Student: The target is the bacterial bleomycin resistance protein.

Target sequence: MEFNRLTPELQVSNIAQSKLFYVKQLGFTVEFEREEDRFILISYEGSQLMLEEDHPEAWITEAPVFPRGRGINFQIEVNSLSSIIAKIKEYCITYFREPKEQWYRINNKEEGVKELLIQDPDGYLLRFQEYLGERDYTGLI

Starting minibinder: SKEEELKEAQKILQKKFHKKGSATFSMLREDGKLRLLVTLFDKKLVKDFDKKAKELGLVEHDILNSSKYKKNKPAFLQYEIKD

The predicted pose of the binder on its target:
């Protein structure tokens, strides 16, 4: 089993609630699990997250506050945003930000993405993004 | 239907209690029963939330709602439509 070169580890308040959200509702894969440590490695189309339930010896800087992960969001590029949208509809998950198409200038072109944001059970902000391609920059007159 | 009633209740509760990521909502169907799953990040809202949910005809699922692990935990609440 291979870890990505960057693999975030999230302290979660209840691993069973996290597994319900990520695995059962959203369809993430459990790549590896250490039940005795209440730890899982999950993935979705190559993106990886480690989840570990709170414990006294966790590597944290300060006691976390809810919603967790303030100042961070995790961009998770997906092949099709419609698949995530279908899961959100099926399980009636609240949006932090509804799906929206955005185009960003990069030199003489624009790159397009469609993205949405939801929070996990601890408030960690997930940004699911589908790449839409490039187009010429029109530079409106 | 009970499913439509629960979805309507979720919309009302979201409108009242969800402000900029202050709560999350989802649903799960288990053993033919549809449940509303709620996380409240501000535990001070639990009483008001529960009161409103009951006014909308929801019943708290006692086994799955837990306040025993209060330190560093949000409120995890589950509701069903009253029979």
């Amino acid at each position: 089993m291979e870890f990505n070169r960057l693999t975030p580890e999230l302290q979660v308040s209840n691993i069973a609630q996290s597994k319900l959200f990520y695995v059962k509702q959203l369809g993430f894969t459990v790549e590896f699990e250490r039940e005795e440590d209440r730890f899982i490695l999950i993935s979705y189309e190559g993106s990886q997250l480690m989840l570990e339930e709170d414990h006294p010896e966790a590597w944290i800087t300060e006691a976390p506050v809810f919603p967790r992960g303030r100042g961070i969001n995790f961009q998770i590029e997906v092949n099709s945003l419609s698949s995530i949208i279908a899961k959100i509809k099926e399980y009636c998950i609240t949006y932090f930000r509804e799906p929206k198409e955005q185009w960003y200038r990069i030199n003489n072109k624009e790159e397009g993405v469609k993205e949405l944001l939801i929070q996990d059970p601890d408030g960690y902000l997930l940004r699911f993004q589908e790449y839409l391609g490039e187009r010429d920059y029109t530079g409106l007159i | 239907s009970k499913e439509e009633e629960l979805k309507e209740a979720q919309k009302i509760l979201q409108k009242k209690f969800h402000k900029k990521g202050s709560a999350t909502f989802s649903m799960l169907r288990e053993d033919g029963k549809l449940r509303l799953l709620v996380t409240l990040f501000d535990k001070k809202l639990v009483k008001d939330f529960d009161k409103k949910a009951k006014e909308l005809g929801l019943v708290e699922h006692d086994i799955l709602n837990s306040s025993k692990y209060k330190k560093n935990k949000p409120a995890f609440l589950q509701y069903e439509i009253k029979d």

Tutor: Every structure and every effect on binding we discuss is a computational prediction rather than a measurement.

Student: What does Ser26Ala do to the starting binder?

Tutor: It is predicted to impair binding. Ser26, in the binder's first strand, hydrogen-bonds to the target's Gln25 and rests against Ile93. Alanine still meets Ile93 but has no hydroxyl for the bond. The binder's Met27 also loses its backbone bond to Gln25, and its Phe76 loses contact with the target's Asn14. The hydroxyl probably helps seat this strand, so we keep serine.

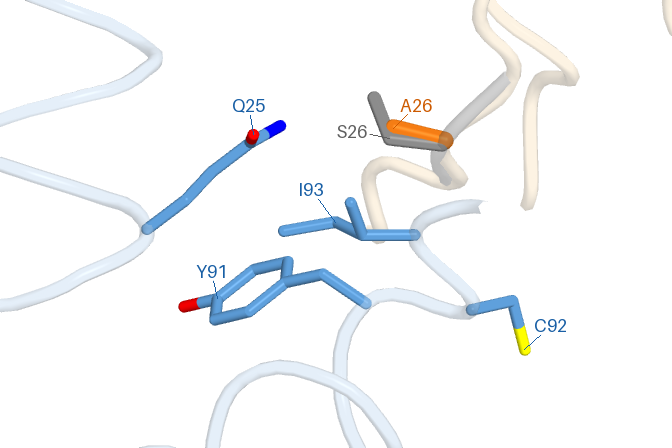
Ser26Ala near the target's Gln25 and Ile93, with the old side chain in gray, the new one in orange and target residues in blue. Here and below, any dashes link polar atoms that lie close in one sampled model; the discussion ignores those that don't recur across predictions.

Student: What about Phe41Leu?

Tutor: The prediction is that it impairs binding. From a binder loop, Phe41 lies against the target's Phe66, Pro67, Pro121, Asp122 and Gly123. Leucine reaches only Phe66 and Asp122. It is hydrophobic too, but apparently cannot cover this patch as a broad, flat ring does.

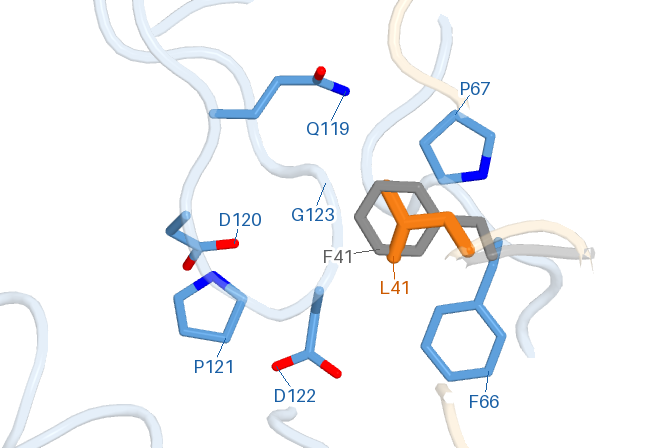
Phe41Leu with the target's Phe66, Pro67 and Gln119 through Gly123.

Student: And Lys20Tyr?

Tutor: That is predicted to impair binding severely. Position 20 is in a binder loop, where lysine and tyrosine alike only graze the target's Phe96. The contacts do not explain the drop, and the starting design remains the current lead.

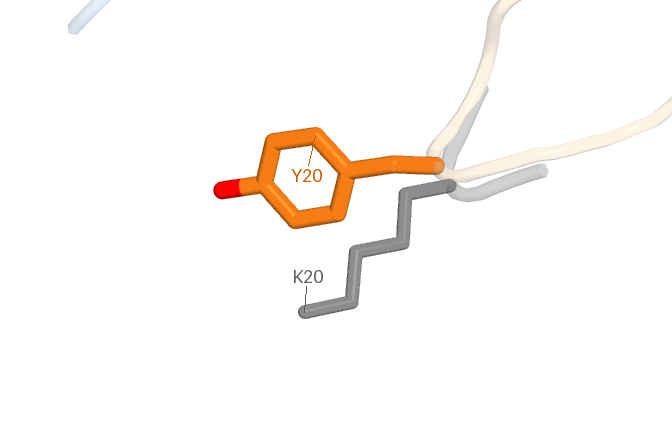
Lys20Tyr, with no target residue close enough to be drawn.

Student: How does Lys73Met fare?

Tutor: It is predicted to improve binding. Lys73, in another binder loop, hydrogen-bonds to the backbone of the target's Ser13. Methionine gives up that bond and just brushes Ser13, Asn14 and Phe66. Such light contact hardly accounts for the gain, though an uncharged chain may be easier to hold against this surface than a lysine that must shed water. This variant becomes the current lead.

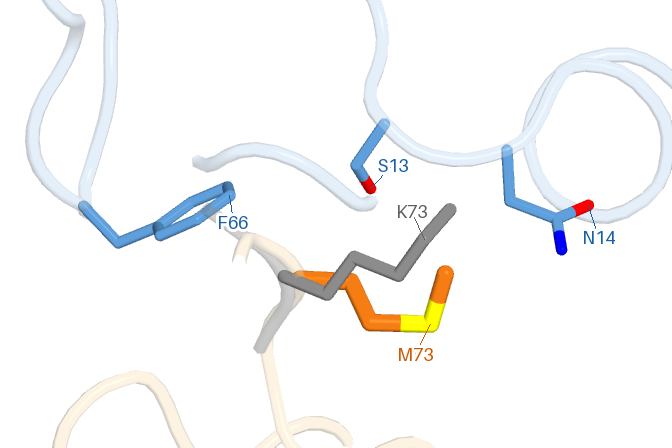
Lys73Met beside the target's Ser13, Asn14 and Phe66.

Student: With Met73 in place, what does Lys20Ile do?

Tutor: Isoleucine there is predicted to impair binding. It makes fuller contact with the target's Phe96 than lysine does, but the binder's Gln14 loses a hydrogen bond to the target's Thr94, and its Gly21 loses a backbone bond to the target's Gln119. As with tyrosine, a more hydrophobic residue does not help. Perhaps the branched side chain shifts the loop at the expense of its neighbors.

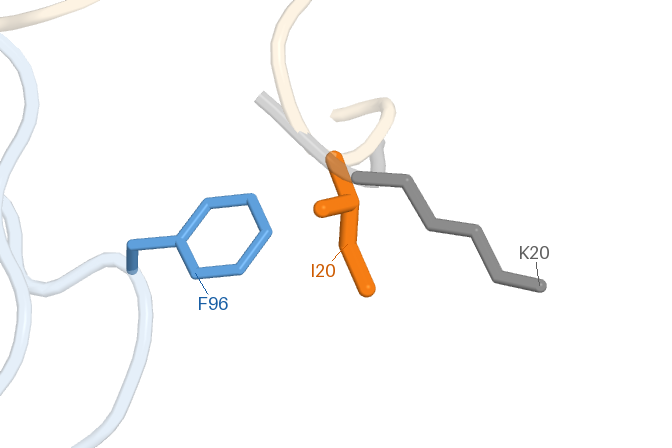
Lys20Ile next to the target's Phe96.

Student: What happens with Gln14Glu?

Tutor: This mutation is predicted to improve binding. Gln14, on the binder's first helix, hydrogen-bonds to the target's Thr94. Glutamate keeps that bond and also nestles against the threonine, while the binder's His18 gains a bond to the backbone of the target's Tyr95. A carboxylate is a good acceptor for a hydroxyl, which may draw this region closer. The current lead now carries Lys73Met + Gln14Glu.

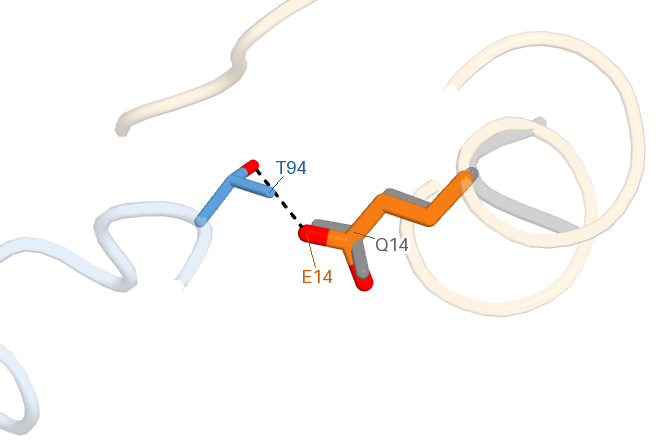
Gln14Glu beside the target's Thr94.

Student: What does Phe41Trp give?

Tutor: Predicted binding is essentially unchanged. Tryptophan covers the same target patch as phenylalanine, extends to Gln119 and hydrogen-bonds to the backbone of Pro121. However, the binder's Gly21 loses its bond to Gln119, so gains and losses may cancel. Taken with the leucine result, this suggests the site favors an aromatic ring. Phe41 stays.

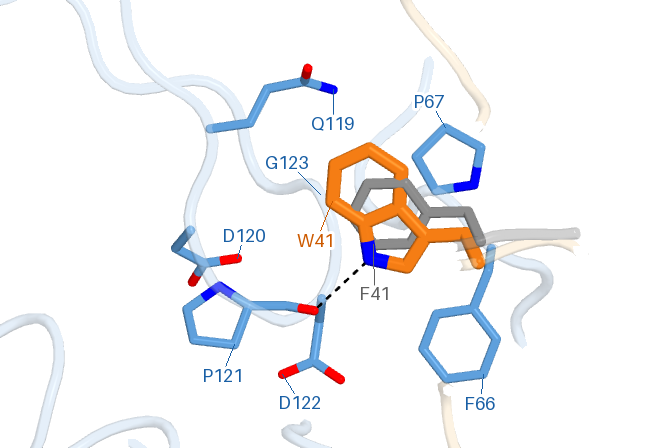
Phe41Trp with the target's Phe66, Pro67 and Gln119 through Gly123.

Student: And Phe25Gly?

Tutor: Binding is predicted to be impaired. The binder's Phe25, in the first strand, hydrogen-bonds through its backbone to the target's Thr94 and lays its ring against that residue. Glycine preserves the backbone bonding but loses the ring contact, and the bond from the binder's His18 to the target's Tyr95 disappears. The side chain seems to matter in its own right, and glycine's flexibility may also loosen the strand.

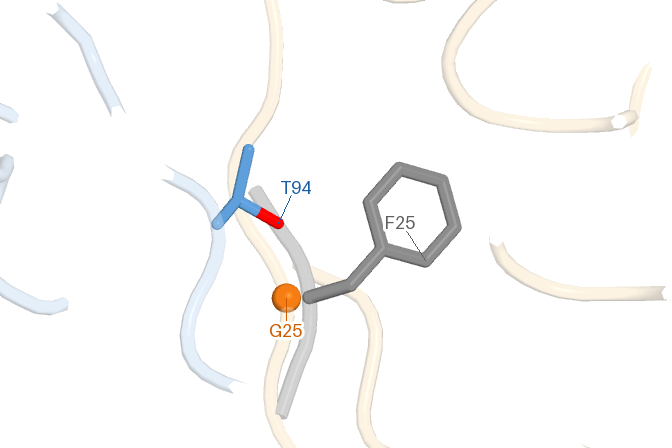
Phe25Gly next to the target's Thr94.

Student: How about Met27Gln?

Tutor: It is predicted to leave binding about the same. In that same strand, Met27 pairs its backbone with that of the target's Tyr91 and leans on Cys92. Glutamine does both, so a neutral, unbranched chain of similar length appears to serve equally well. The current lead keeps methionine.

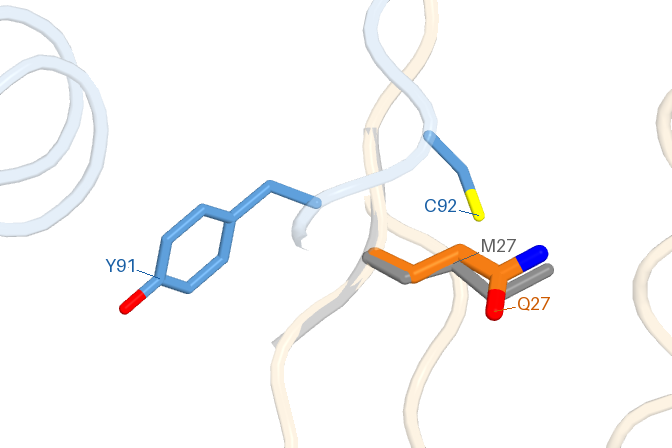
Met27Gln with the target's Tyr91 and Cys92.

Student: What is the effect of Gln10Asn?

Tutor: It is predicted to impair binding sharply. From the binder's first helix, Gln10 hydrogen-bonds to the backbone of the target's Cys92. Asparagine has the same amide on a shorter arm and makes no lasting contact with the target. The binder's His18 loses its bond to Tyr95 too. New contacts form, from the binder's Lys20, Leu37 and Phe76 to the target's Phe96, Leu20 and Asn14 respectively, but they do not compensate. Reach is probably what counts, though asparagine is also less comfortable in a helix.

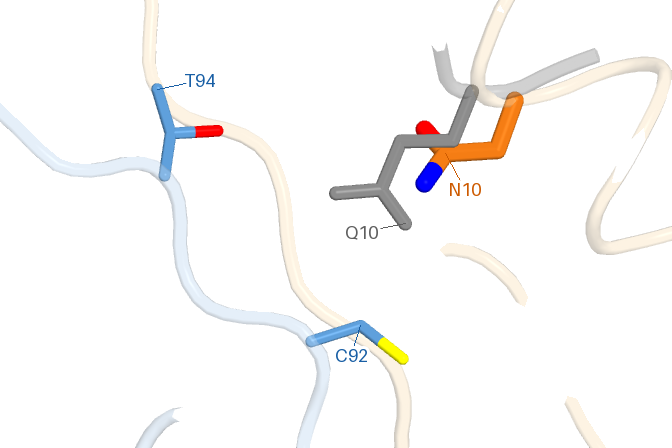
Gln10Asn near the target's Cys92 and Thr94.

Student: What about Leu28Ile?

Tutor: No real change in binding is predicted. Leu28, in the binder's first strand, sits against Leu20 and Lys24 on a target helix. Isoleucine keeps those contacts, and the binder's Leu37 also comes to touch the target's Leu20. Either aliphatic shape seems to suit this spot, and leucine stays.

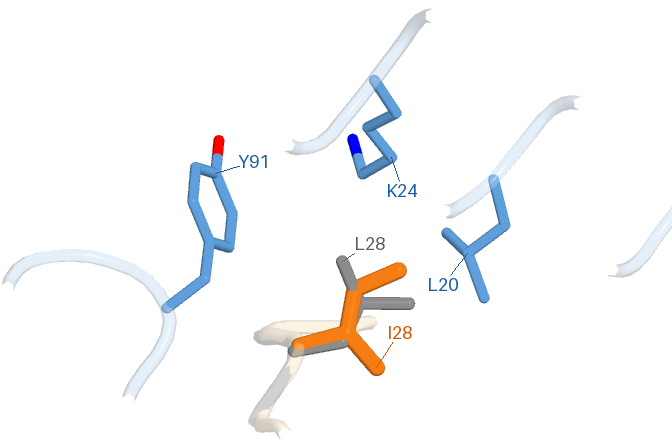
Leu28Ile with the target's Leu20, Lys24 and Tyr91.

Student: And Asn65Asp?

Tutor: Its predicted effect on binding is negligible. Neither asparagine nor aspartate in this binder loop engages the target consistently, so the added charge presumably has little to act on. It is not carried forward.

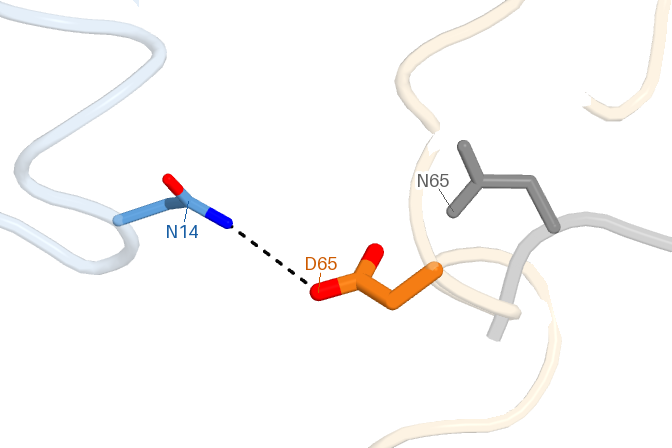
Asn65Asp near the target's Asn14, with the old binder laid onto the new pose.

Student: How does Lys20Asp compare with the current lead?

Tutor: The two are predicted to bind about equally. Aspartate, like lysine, merely skims the target's Phe96. Either charge is tolerated while tyrosine and isoleucine are not, which suggests that this loop position is best left hydrophilic. We retain lysine.

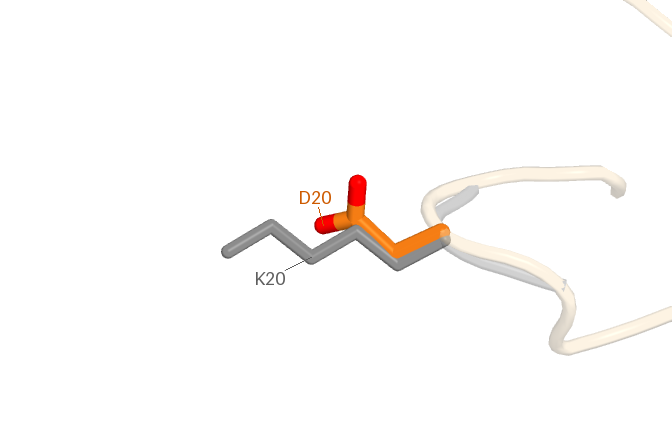
Lys20Asp, with no target residue near enough to be shown.

Student: What does Met27Arg do?

Tutor: Arginine here is predicted to impair binding greatly. It maintains the backbone pairing with the target's Tyr91 and the contact with Cys92, but the binder's Lys7 no longer rests on Cys92. That loss alone seems small for such a drop. Since glutamine is tolerated, the likely trouble is arginine's greater size or its positive charge, rather than polarity itself.

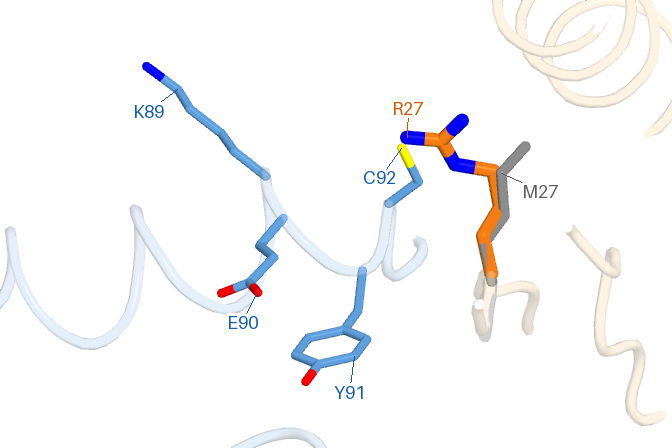
Met27Arg beside the target's Lys89, Glu90, Tyr91 and Cys92.

Student: And Leu28Arg?

Tutor: The models predict that it strongly impairs binding. Arginine still touches the target's Leu20 but loses leucine's contact with Lys24, and the binder's His18 loses its bond to Tyr95. Elsewhere, the binder's Lys70 gains a salt bridge with the target's Glu53 while also approaching the like-charged Arg38. A positive side chain is plausibly a poor match for a leucine and a lysine, whereas an aliphatic one can lie along their hydrocarbon parts.

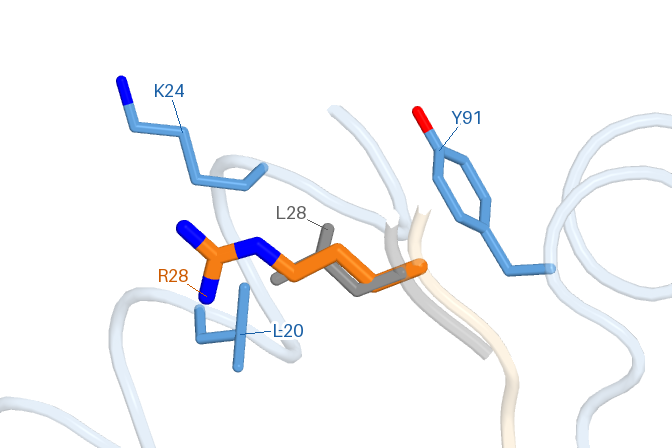
Leu28Arg with the target's Leu20, Lys24 and Tyr91.

Student: What happens with Ser26Trp?

Tutor: It is predicted to impair binding by a wide margin. Tryptophan spreads over the target's Gln17, Leu20, Phe21, Gln25, Ile93 and Pro121, and the binder's Thr39 gains a hydrogen bond to the backbone of Pro121. But serine's bond to Gln25 is gone, as are bonds from the binder's His18, Gly21 and Phe25 to the target's Tyr95, Gln119 and Thr94 respectively. The bulky ring probably pushes the partners out of alignment. Touching more of the target need not mean fitting it better.

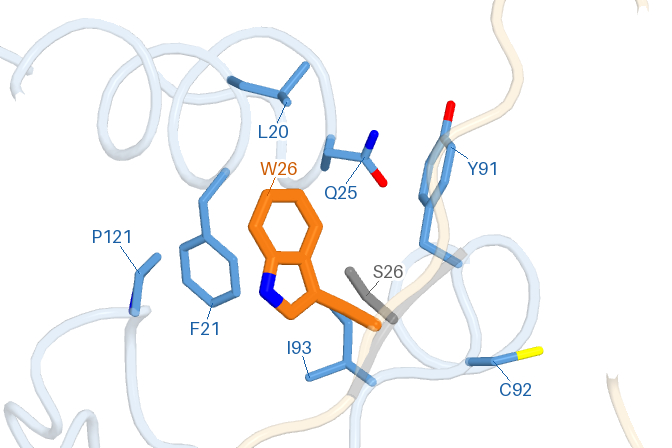
Ser26Trp among the target's Leu20, Phe21, Gln25, Ile93 and Pro121.

Student: Which design comes out best overall?

Tutor: The one with Gln14Glu + Lys73Met. It is predicted to bind far better than the starting design, and its interface is modelled with confidence.

Final sequence: SKEEELKEAQKILEKKFHKKGSATFSMLREDGKLRLLVTLFDKKLVKDFDKKAKELGLVEHDILNSSKYKKNMPAFLQYEIKD

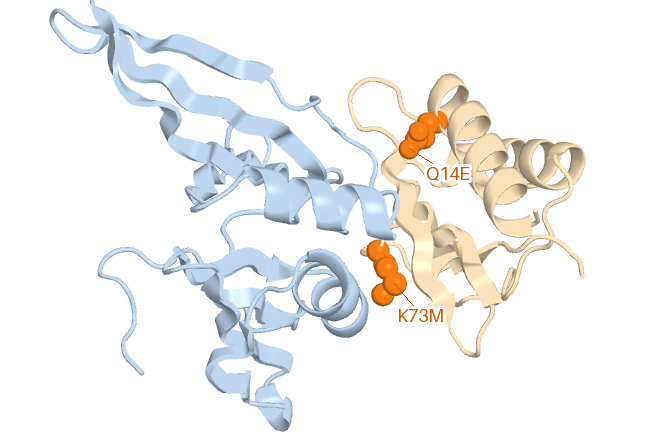
The whole final complex, with the target in pale blue, the binder in pale orange and the side chains that differ from the start as orange spheres.

Student: So what does this target want from a binder?

Tutor: The predictions favor a binder strand whose backbone, at positions 25 and 27, pairs with the target's Thr94 and Tyr91. Along that strand they favor phenylalanine at 25, a small hydroxyl-bearing serine at 26 for the target's Gln25, neutral methionine or glutamine at 27, and leucine or isoleucine at 28 against the target's Leu20 and Lys24.

On the binder's first helix, they favor glutamine at 10, long enough to reach the backbone of the target's Cys92, and glutamate at 14 for Thr94. In its loops, they favor an aromatic ring at 41 over the target's Phe66 and Pro121 patch, methionine rather than lysine at 73, and a hydrophilic residue at 20.

They argue against arginine at 27 or 28, tyrosine or isoleucine at 20, smaller side chains at 10, 25 or 41, and either removing the hydroxyl or adding bulk at 26. Extra contacts do not appear to pay when they cost the hydrogen bonds around the target's Cys92 to Tyr95 stretch.